Editing a nanobody against ribosomal protein uL22

The surface this nanobody covers is a largely helical patch, plus an adjoining loop, on uL22, a protein of the large subunit of the bacterial ribosome. The structures here are modelled, so every effect on binding is a prediction and none is a measurement.

Target sequence: MDITSRSNSVKHSPKKLRKVANCVRGLNVNKALSSLRHMDEKGAEIIEKTLSSAIANAGNTEGFNKDMNEVKVKIITVDEGPAQKRFRARAQGRANRIKKRTSHLKIIIG

Starting nanobody: QVQLVESGGGLVQPGRSLRLSCAASGYTSRVDYMAWYRQAPGKQRELVASILLLGSTHYADSVKGRFTISRDNGKNTVYLQMNSLKPEDTAVYYCNVDLNAYWGQGTQVTVSS

Structure prediction before any mutation:
């Protein structure tokens, strides 16, 4: 039985988040959590929180019988979310646009 | 190896309070998932409450507002504060650590006049 957790519209770029996701894909969840806790990156904090939520969801799911030692990060995907454009005023009348990227994170454990 | 020590059970009158403790030892790292389950005679074991390392909690509907789960991460210890106890809360309470991996021996809670 597979358990899903999502974090949508995360204010962290898909490229940065995928770098961390690739480090934990396929790992046992205990090993994944340990690795994430030792990384000094915002992306690791985001993925740790979502992974911990998946573990809580598993505990709340009737019929989920695996113990944590048997559970792996089966799927972890990062999709591009909505981007936010901002303007900064400049001398001489033109505004600069700044694009802030977001991500949709999905974790499936099992 | 991993050992779980539960304490705090007993016999109390309806409306009173008890606090359960479960200390986990034998771990080399911090525990993420800690929970309390209970099993009444003739019934299946049910989740009462769970707590994650970062503090997020979940409660069964039957205990919301009356029970509070908490943890001391430095001691790998989970607590269950049980207020406004009812006869329906009578059960053996089990500590679970690492989602179904390790179980305590259970502590009896009896609520009876």
């Amino acid at each position: 039985m597979d358990i899903t957790s999502r974090s949508n519209s995360v204010k962290h770029s898909p490229k940065k988040l995928r770098k961390v996701a690739n480090c934990v894909r396929g790992l046992n969840v205990n090993k994944a959590l340990s690795s994430l806790r030792h990384m000094d990156e915002k992306g690791a904090e985001i993925i740790e929180k979502t992974l911990s939520s998946a573990i809580a969801n598993a505990g709340n799911t009737e019929g989920f019988n695996k113990d944590m030692n048997e559970v792996k990060v089966k799927i972890i995907t990062v999709d591009e979310g909505p981007a936010q454009k901002r303007f900064r005023a400049r001398a001489q009348g033109r505004a600069n646009r700044i694009k802030k990227r977001t991500s949709h994170l999905k974790i499936i454990i099992g | 190896q991993v050992q779980l020590v539960e304490s705090g059970g007993g016999l109390v009158q309806p409306g009173r309070s008890l606090r359960l403790s479960c200390a986990a030892s034998g771990y080399t790292s911090r525990v993420d998932y800690m929970a309390w389950y209970r099993q009444a005679p003739g019934k299946q074991r049910e989740l009462v409450a769970s707590i994650l390392l970062l503090g997020s909690t979940h409660y069964a509907d039957s205990v919301k507002g009356r029970f509070t789960i908490s943890r001391d991460n430095g001691k790998n210890t989970v607590y269950l504060q049980m207020n406004s106890l009812k006869p329906e809360d009578t059960a053996v309470y089990y500590c679970n650590v690492d989602l179904n991996a390790y179980w305590g021996q259970g502590t009896q809670v009896t609520v009876s006049s």

Residues are numbered sequentially along each chain, with no antibody numbering scheme. Each step edits the best design so far, which at first is the starting nanobody.

Step 1. The edit is phenylalanine in place of Leu52, a CDR2 residue that rests against the target's Ser52 and Ala56. Relative to the starting design, it makes the predicted interaction weaker, and leucine stays. The variant has no reliable pose, so there are no new contacts to read. The larger ring may be hard to accommodate among these particular neighbours.

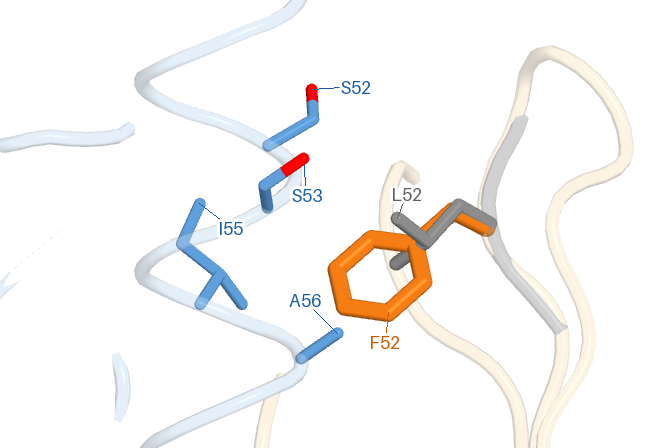
Phenylalanine in place of binder Leu52, laid onto the earlier pose near target Ser52, Ser53, Ile55 and Ala56, with the old side chain gray, the new one orange and target residues blue. Dashes in these pictures mark polar contacts in a single prediction; the text follows the consensus of the predictions, so the two can differ.

Step 2. Arginine goes in place of Ser50, a CDR2 residue with no steady hold on the target. The binder carrying it shows a loss of predicted affinity, and the edit is dropped. The model cannot place this variant with confidence. A long, charged side chain plausibly needs more room than this spot offers.

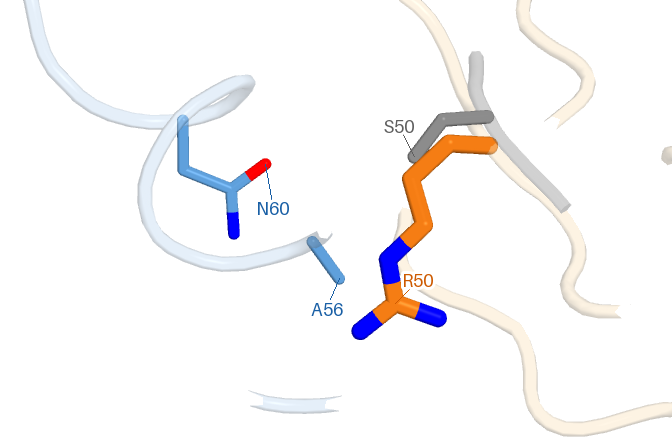
Arginine in place of binder Ser50, with target Ala56 and Asn60.

Step 3. Next comes glutamate in place of Asp32 in CDR1. The aspartate touches the target's Leu33, forms a salt bridge with its Arg37 and hydrogen bonds to its Ser52. With this edit, predicted binding improves, and it is carried forward. Glu32 keeps all of those partners and also reaches target Met68. In CDR3, Asp98 gains a backbone hydrogen bond with Met68 and Asn100 engages target Asn65, although binder Leu53 leaves Arg37. The extra methylene probably lets the acid serve Arg37 while offering more surface to the greasy side chains nearby.

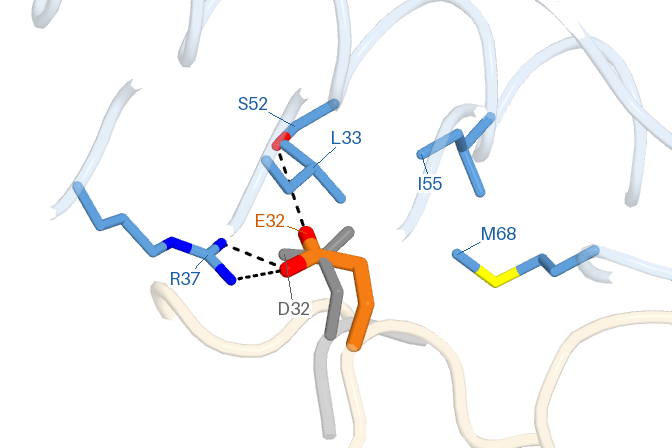
Glutamate in place of binder Asp32, with target Leu33, Arg37, Ser52, Ile55 and Met68.

Step 4. Three edits come together: phenylalanine in place of Leu52, threonine in place of Ser56 and glutamine in place of Ala101. Leu52 lies on the target's Ser52 and Ala56, Ser56 in CDR2 has no steady partner, and Ala101 in CDR3 touches target Asp67. The variant's modelled grip is tighter than before, and all three are kept. Phe52 now sits against target Leu33, Ser52 and Ile55, Thr56 hydrogen bonds to Glu48, and Gln101 stays on Asp67. Elsewhere, binder Tyr33 trades target Gly59 for Met68, while framework residues Tyr37 and Gln44 pick up Gly59 and Glu62. Binder Glu32 loses its bond to target Ser52, and binder His58 comes off Asn60. The spread of changes suggests a slightly reseated binder, and no single edit can take the credit. Phenylalanine fared worse in step 1, so its value seems to depend on the residues around it.

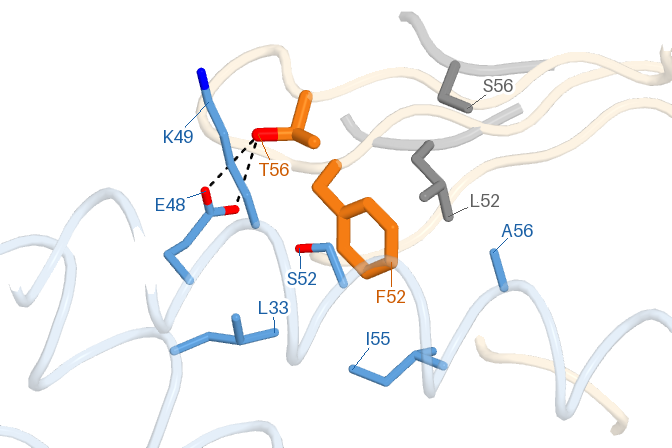
Phenylalanine in place of binder Leu52 and threonine in place of Ser56, with target Leu33, Glu48, Lys49, Ser52, Ile55 and Ala56.

Step 5. The edit is glycine in place of Asp98, the CDR3 residue lying against target Met68. Per the model, it probably enhances recognition of the target, and it joins the best design so far. Gly98 makes the backbone hydrogen bond with Met68 first seen in step 3. That bond needs no side chain, and shedding a carboxylate beside a hydrophobic residue and the acidic Asp67 may let the two backbones meet more comfortably.

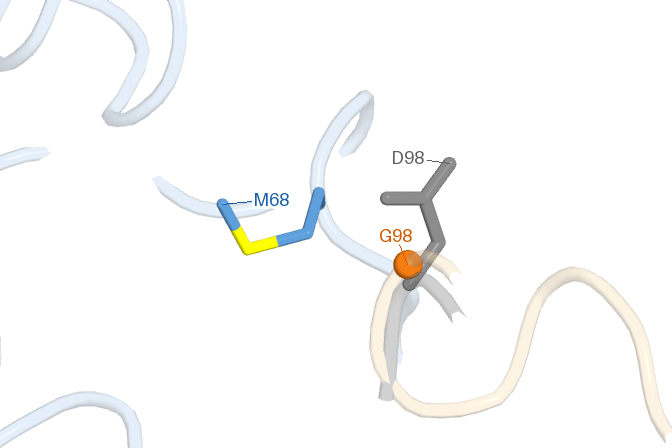
Glycine in place of binder Asp98, with target Met68.

Step 6. Threonine goes in place of Ser50, which by now just grazes target Ala56. Relative to the best design so far, this makes the predicted interaction stronger, so it stays. Thr50 still only brushes Ala56, though binder Leu99 gains packing against target Phe64. The local contacts do not explain the gain. One guess is that threonine, far smaller than the arginine of step 2, steadies the binder's strand without crowding the target.

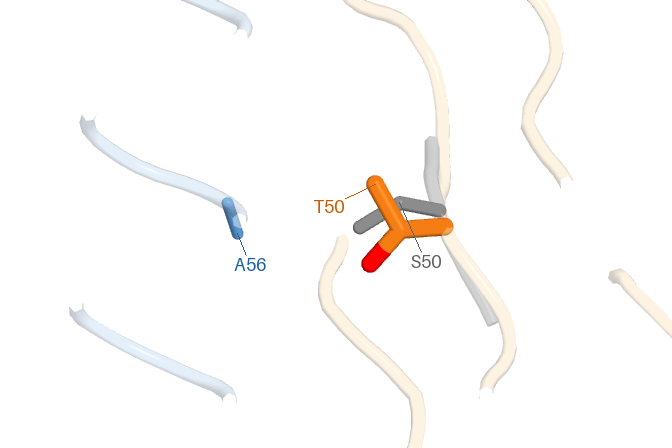
Threonine in place of binder Ser50, with target Ala56.

Step 7. Here the edit is tryptophan in place of Gly98, whose contact is the backbone bond with target Met68. The binder carrying it shows a large loss of predicted affinity, and glycine remains. No trustworthy pose emerges. The likely trouble is a bulky indole where the two chains need to approach closely.

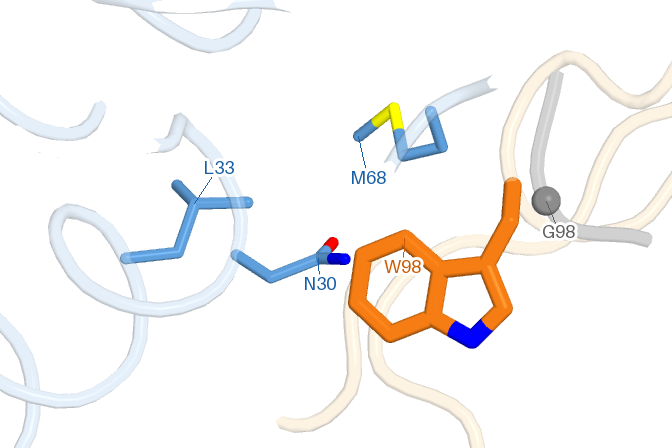
Tryptophan in place of binder Gly98, with target Asn30, Leu33 and Met68.

Step 8. Tyrosine goes in place of Phe52, whose ring lies against the target's Leu33, Ser52 and Ile55. With this edit, predicted binding weakens sharply, and it is discarded. The model settles on no dependable pose. The only difference is a hydroxyl, which may be crowded, or buried without a partner, in this mostly nonpolar spot.

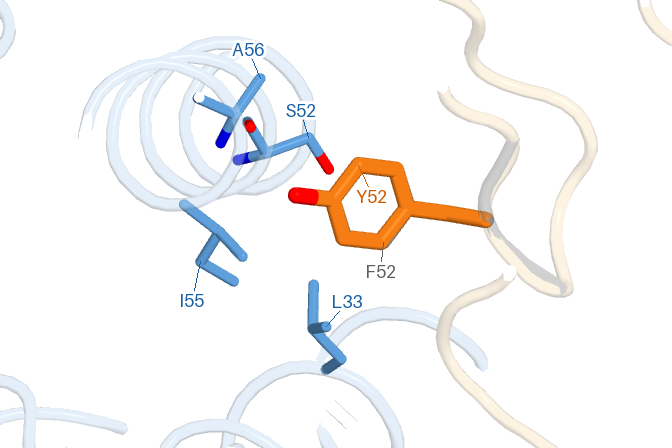
Tyrosine in place of binder Phe52, laid onto the earlier pose near target Leu33, Ser52, Ile55 and Ala56.

Step 9. The edit is isoleucine in place of Leu99, the CDR3 residue nestled among target Ile55, Phe64, Asp67 and Met68. The variant's modelled grip is much looser than before, so leucine is retained. Its placement on the target is uncertain. The two side chains are equally large and similarly greasy, which points to shape: isoleucine branches next to the backbone and may not fill the hollow as leucine does.

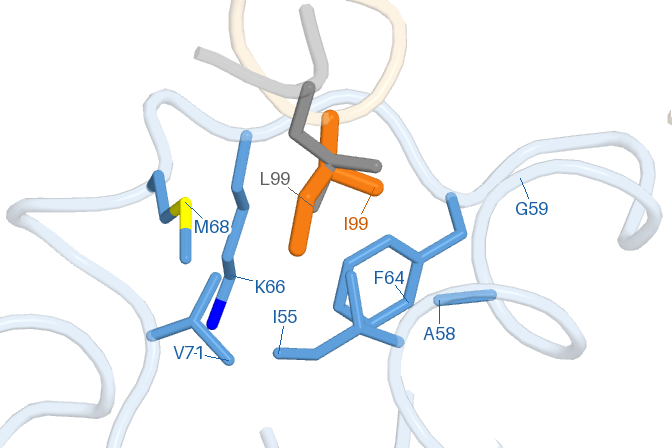
Isoleucine in place of binder Leu99, with target Ile55, Ala58, Gly59, Phe64, Lys66, Met68 and Val71.

Step 10. This step combines threonine in place of Leu53, proline in place of Thr56 and tyrosine in place of Asn100. In CDR2, Leu53 is back against target Arg37 and Thr56 bonds to Glu48. In CDR3, Asn100 hydrogen bonds to the backbone of target Phe64 and Lys66 and touches Asn65 and Lys66. Per the model, the combination probably impairs recognition severely, and none of it is kept. There is no reliable pose, and the blame cannot be divided. Proline has no hydrogen bond donor for Glu48, tyrosine is unlikely to copy the short amide's bonds, and threonine offers less packing surface than leucine.

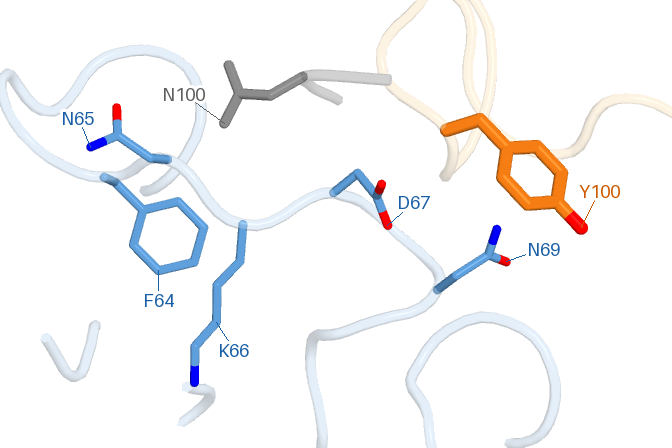
Tyrosine in place of binder Asn100, laid onto the earlier pose near target Phe64, Asn65, Lys66, Asp67 and Asn69.

Step 11. Phenylalanine goes in place of Gly98, the backbone partner of target Met68. Relative to the best design so far, it makes the predicted interaction far weaker and is set aside. As with tryptophan, the model finds no convincing pose. Even with hydrophobic target residues nearby, there appears to be no room for a ring.

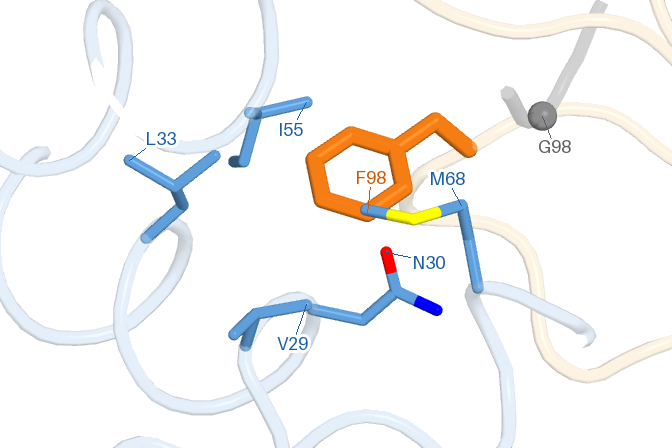
Phenylalanine in place of binder Gly98, with target Val29, Asn30, Leu33, Ile55 and Met68.

Step 12. The edit is tyrosine in place of Leu54, a CDR2 residue touching target Arg37 and Glu48. The binder carrying it shows essentially no change in predicted affinity, so the best design so far stands. Tyr54 contacts only Arg37. Binder Leu53 loses Arg37, Thr56 loses its bond to Glu48, and Leu99 comes off Ile55. A ring lying against arginine might offset those losses, but the contacts alone do not account for the tie.

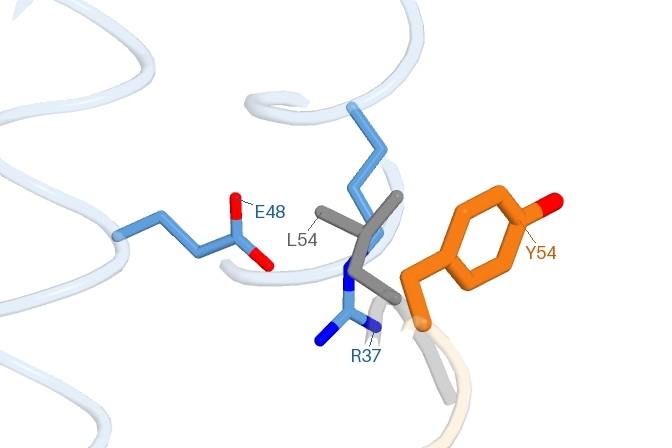
Tyrosine in place of binder Leu54, with target Arg37 and Glu48.

Step 13. Leucine goes in place of Glu32, which touches target Leu33 and Met68 and forms the salt bridge with Arg37. With this edit, predicted binding weakens greatly, and glutamate stays. The variant cannot be positioned with any confidence. Leucine could suit the hydrophobic neighbours but cannot pair with arginine, so the charge probably matters.

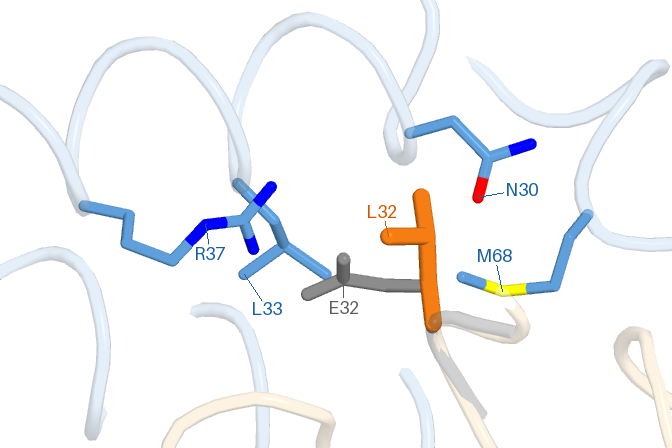
Leucine in place of binder Glu32, laid onto the earlier pose near target Asn30, Leu33, Arg37 and Met68.

Step 14. The edit is isoleucine in place of Thr56, the hydrogen bond partner of target Glu48. The variant's modelled grip is looser than before, and it is not kept. Ile56 leans on Glu48 and Lys49 without the bond, while binder Leu53 and Leu54 lose Arg37 and Glu48 respectively. Both side chains branch at the same carbon, so the missing hydroxyl or the added bulk is the likely cost on this charged patch.

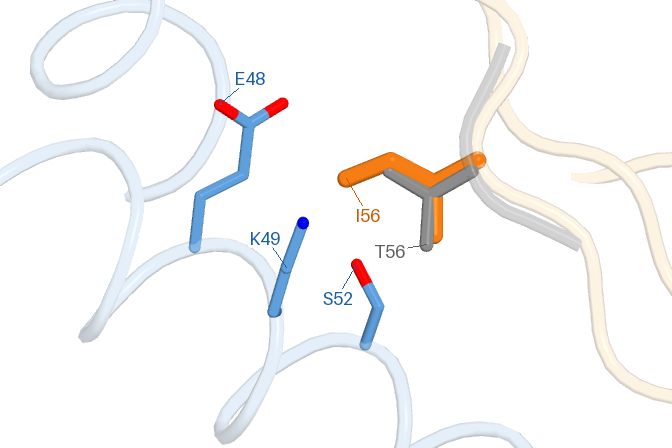
Isoleucine in place of binder Thr56, with target Glu48, Lys49 and Ser52.

Step 15. Three starting residues return: aspartate in place of Glu32, serine in place of Thr56 and alanine in place of Gln101. The outgoing glutamate contacts target Leu33, Arg37 and Met68, the threonine bonds to Glu48, and the glutamine touches Asp67. Per the model, the trio probably impairs recognition badly, and it is rejected. No dependable pose is found, and the edits cannot be separated. As in step 1, Phe52 is paired with these three shorter residues, which hints that the ring relies on at least one of their replacements.

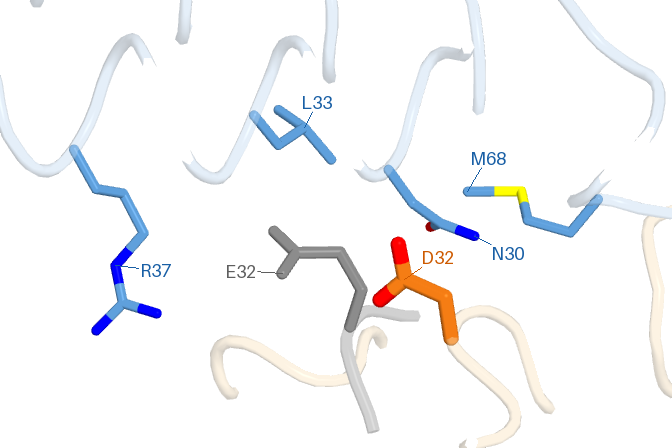
Aspartate in place of binder Glu32, with target Asn30, Leu33, Arg37 and Met68.

Step 16. Threonine goes in place of Gly98, which holds target Met68 backbone to backbone. Relative to the best design so far, it makes the predicted interaction far weaker, and glycine is kept. Thr98 merely grazes target Asp67, and the bond to Met68 is gone. Binder Leu99 also loses Asp67, and Asn100 loses its bond to the Lys66 backbone. Since aspartate could make the Met68 bond, a side chain is not forbidden here, but one branching so near the backbone seems to disturb the fit of CDR3.

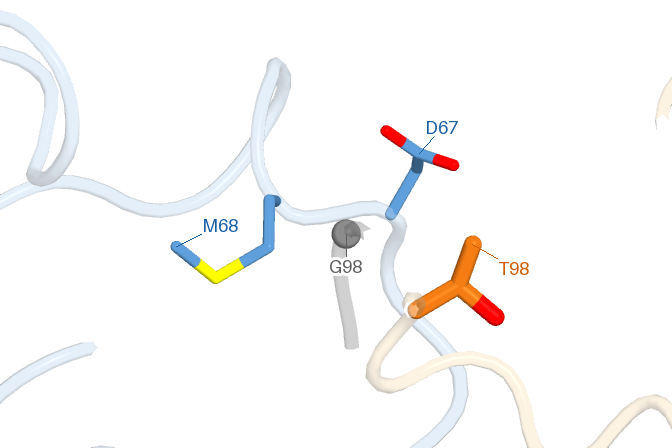
Threonine in place of binder Gly98, with target Asp67 and Met68.

The best design overall is the one from step 6, carrying Glu32, Thr50, Phe52, Thr56, Gly98 and Gln101. It is predicted to bind far better than the start, and its interface is modelled with confidence.

Final nanobody: QVQLVESGGGLVQPGRSLRLSCAASGYTSRVEYMAWYRQAPGKQRELVATIFLLGTTHYADSVKGRFTISRDNGKNTVYLQMNSLKPEDTAVYYCNVGLNQYWGQGTQVTVSS

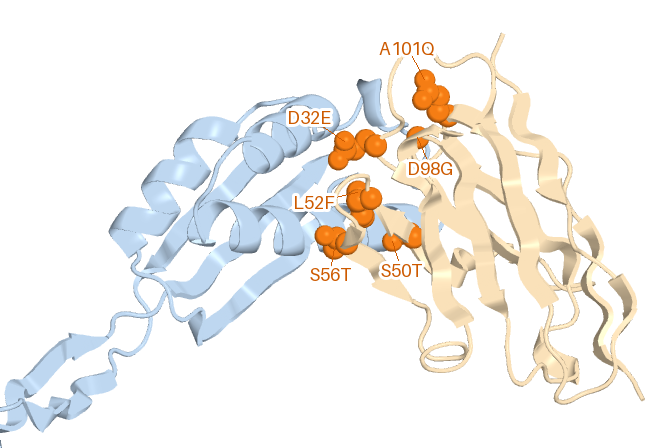
The whole final complex, with the target pale blue, the binder pale orange and the side chains that differ from the start as orange spheres.

On the target's helices, the predictions favor an acid at binder position 32, preferably glutamate, to pair with Arg37 while touching Leu33 and Met68. They favor phenylalanine at 52 against Leu33 and Ile55, though only alongside the other kept edits. Threonine suits 56, where it bonds to Glu48, and also 50, while 54 accepts either leucine or tyrosine.

Around the target's loop, the predictions favor glycine at binder position 98 for a close backbone approach to Met68, and leucine at 99 among Ile55, Phe64 and Met68. Asn100 bonds to the loop's backbone and Gln101 rests on Asp67, though neither was tested alone. The changes to avoid are rings or threonine at 98, isoleucine at 99 or 56, tyrosine at 52, arginine at 50 and loss of the charge at 32.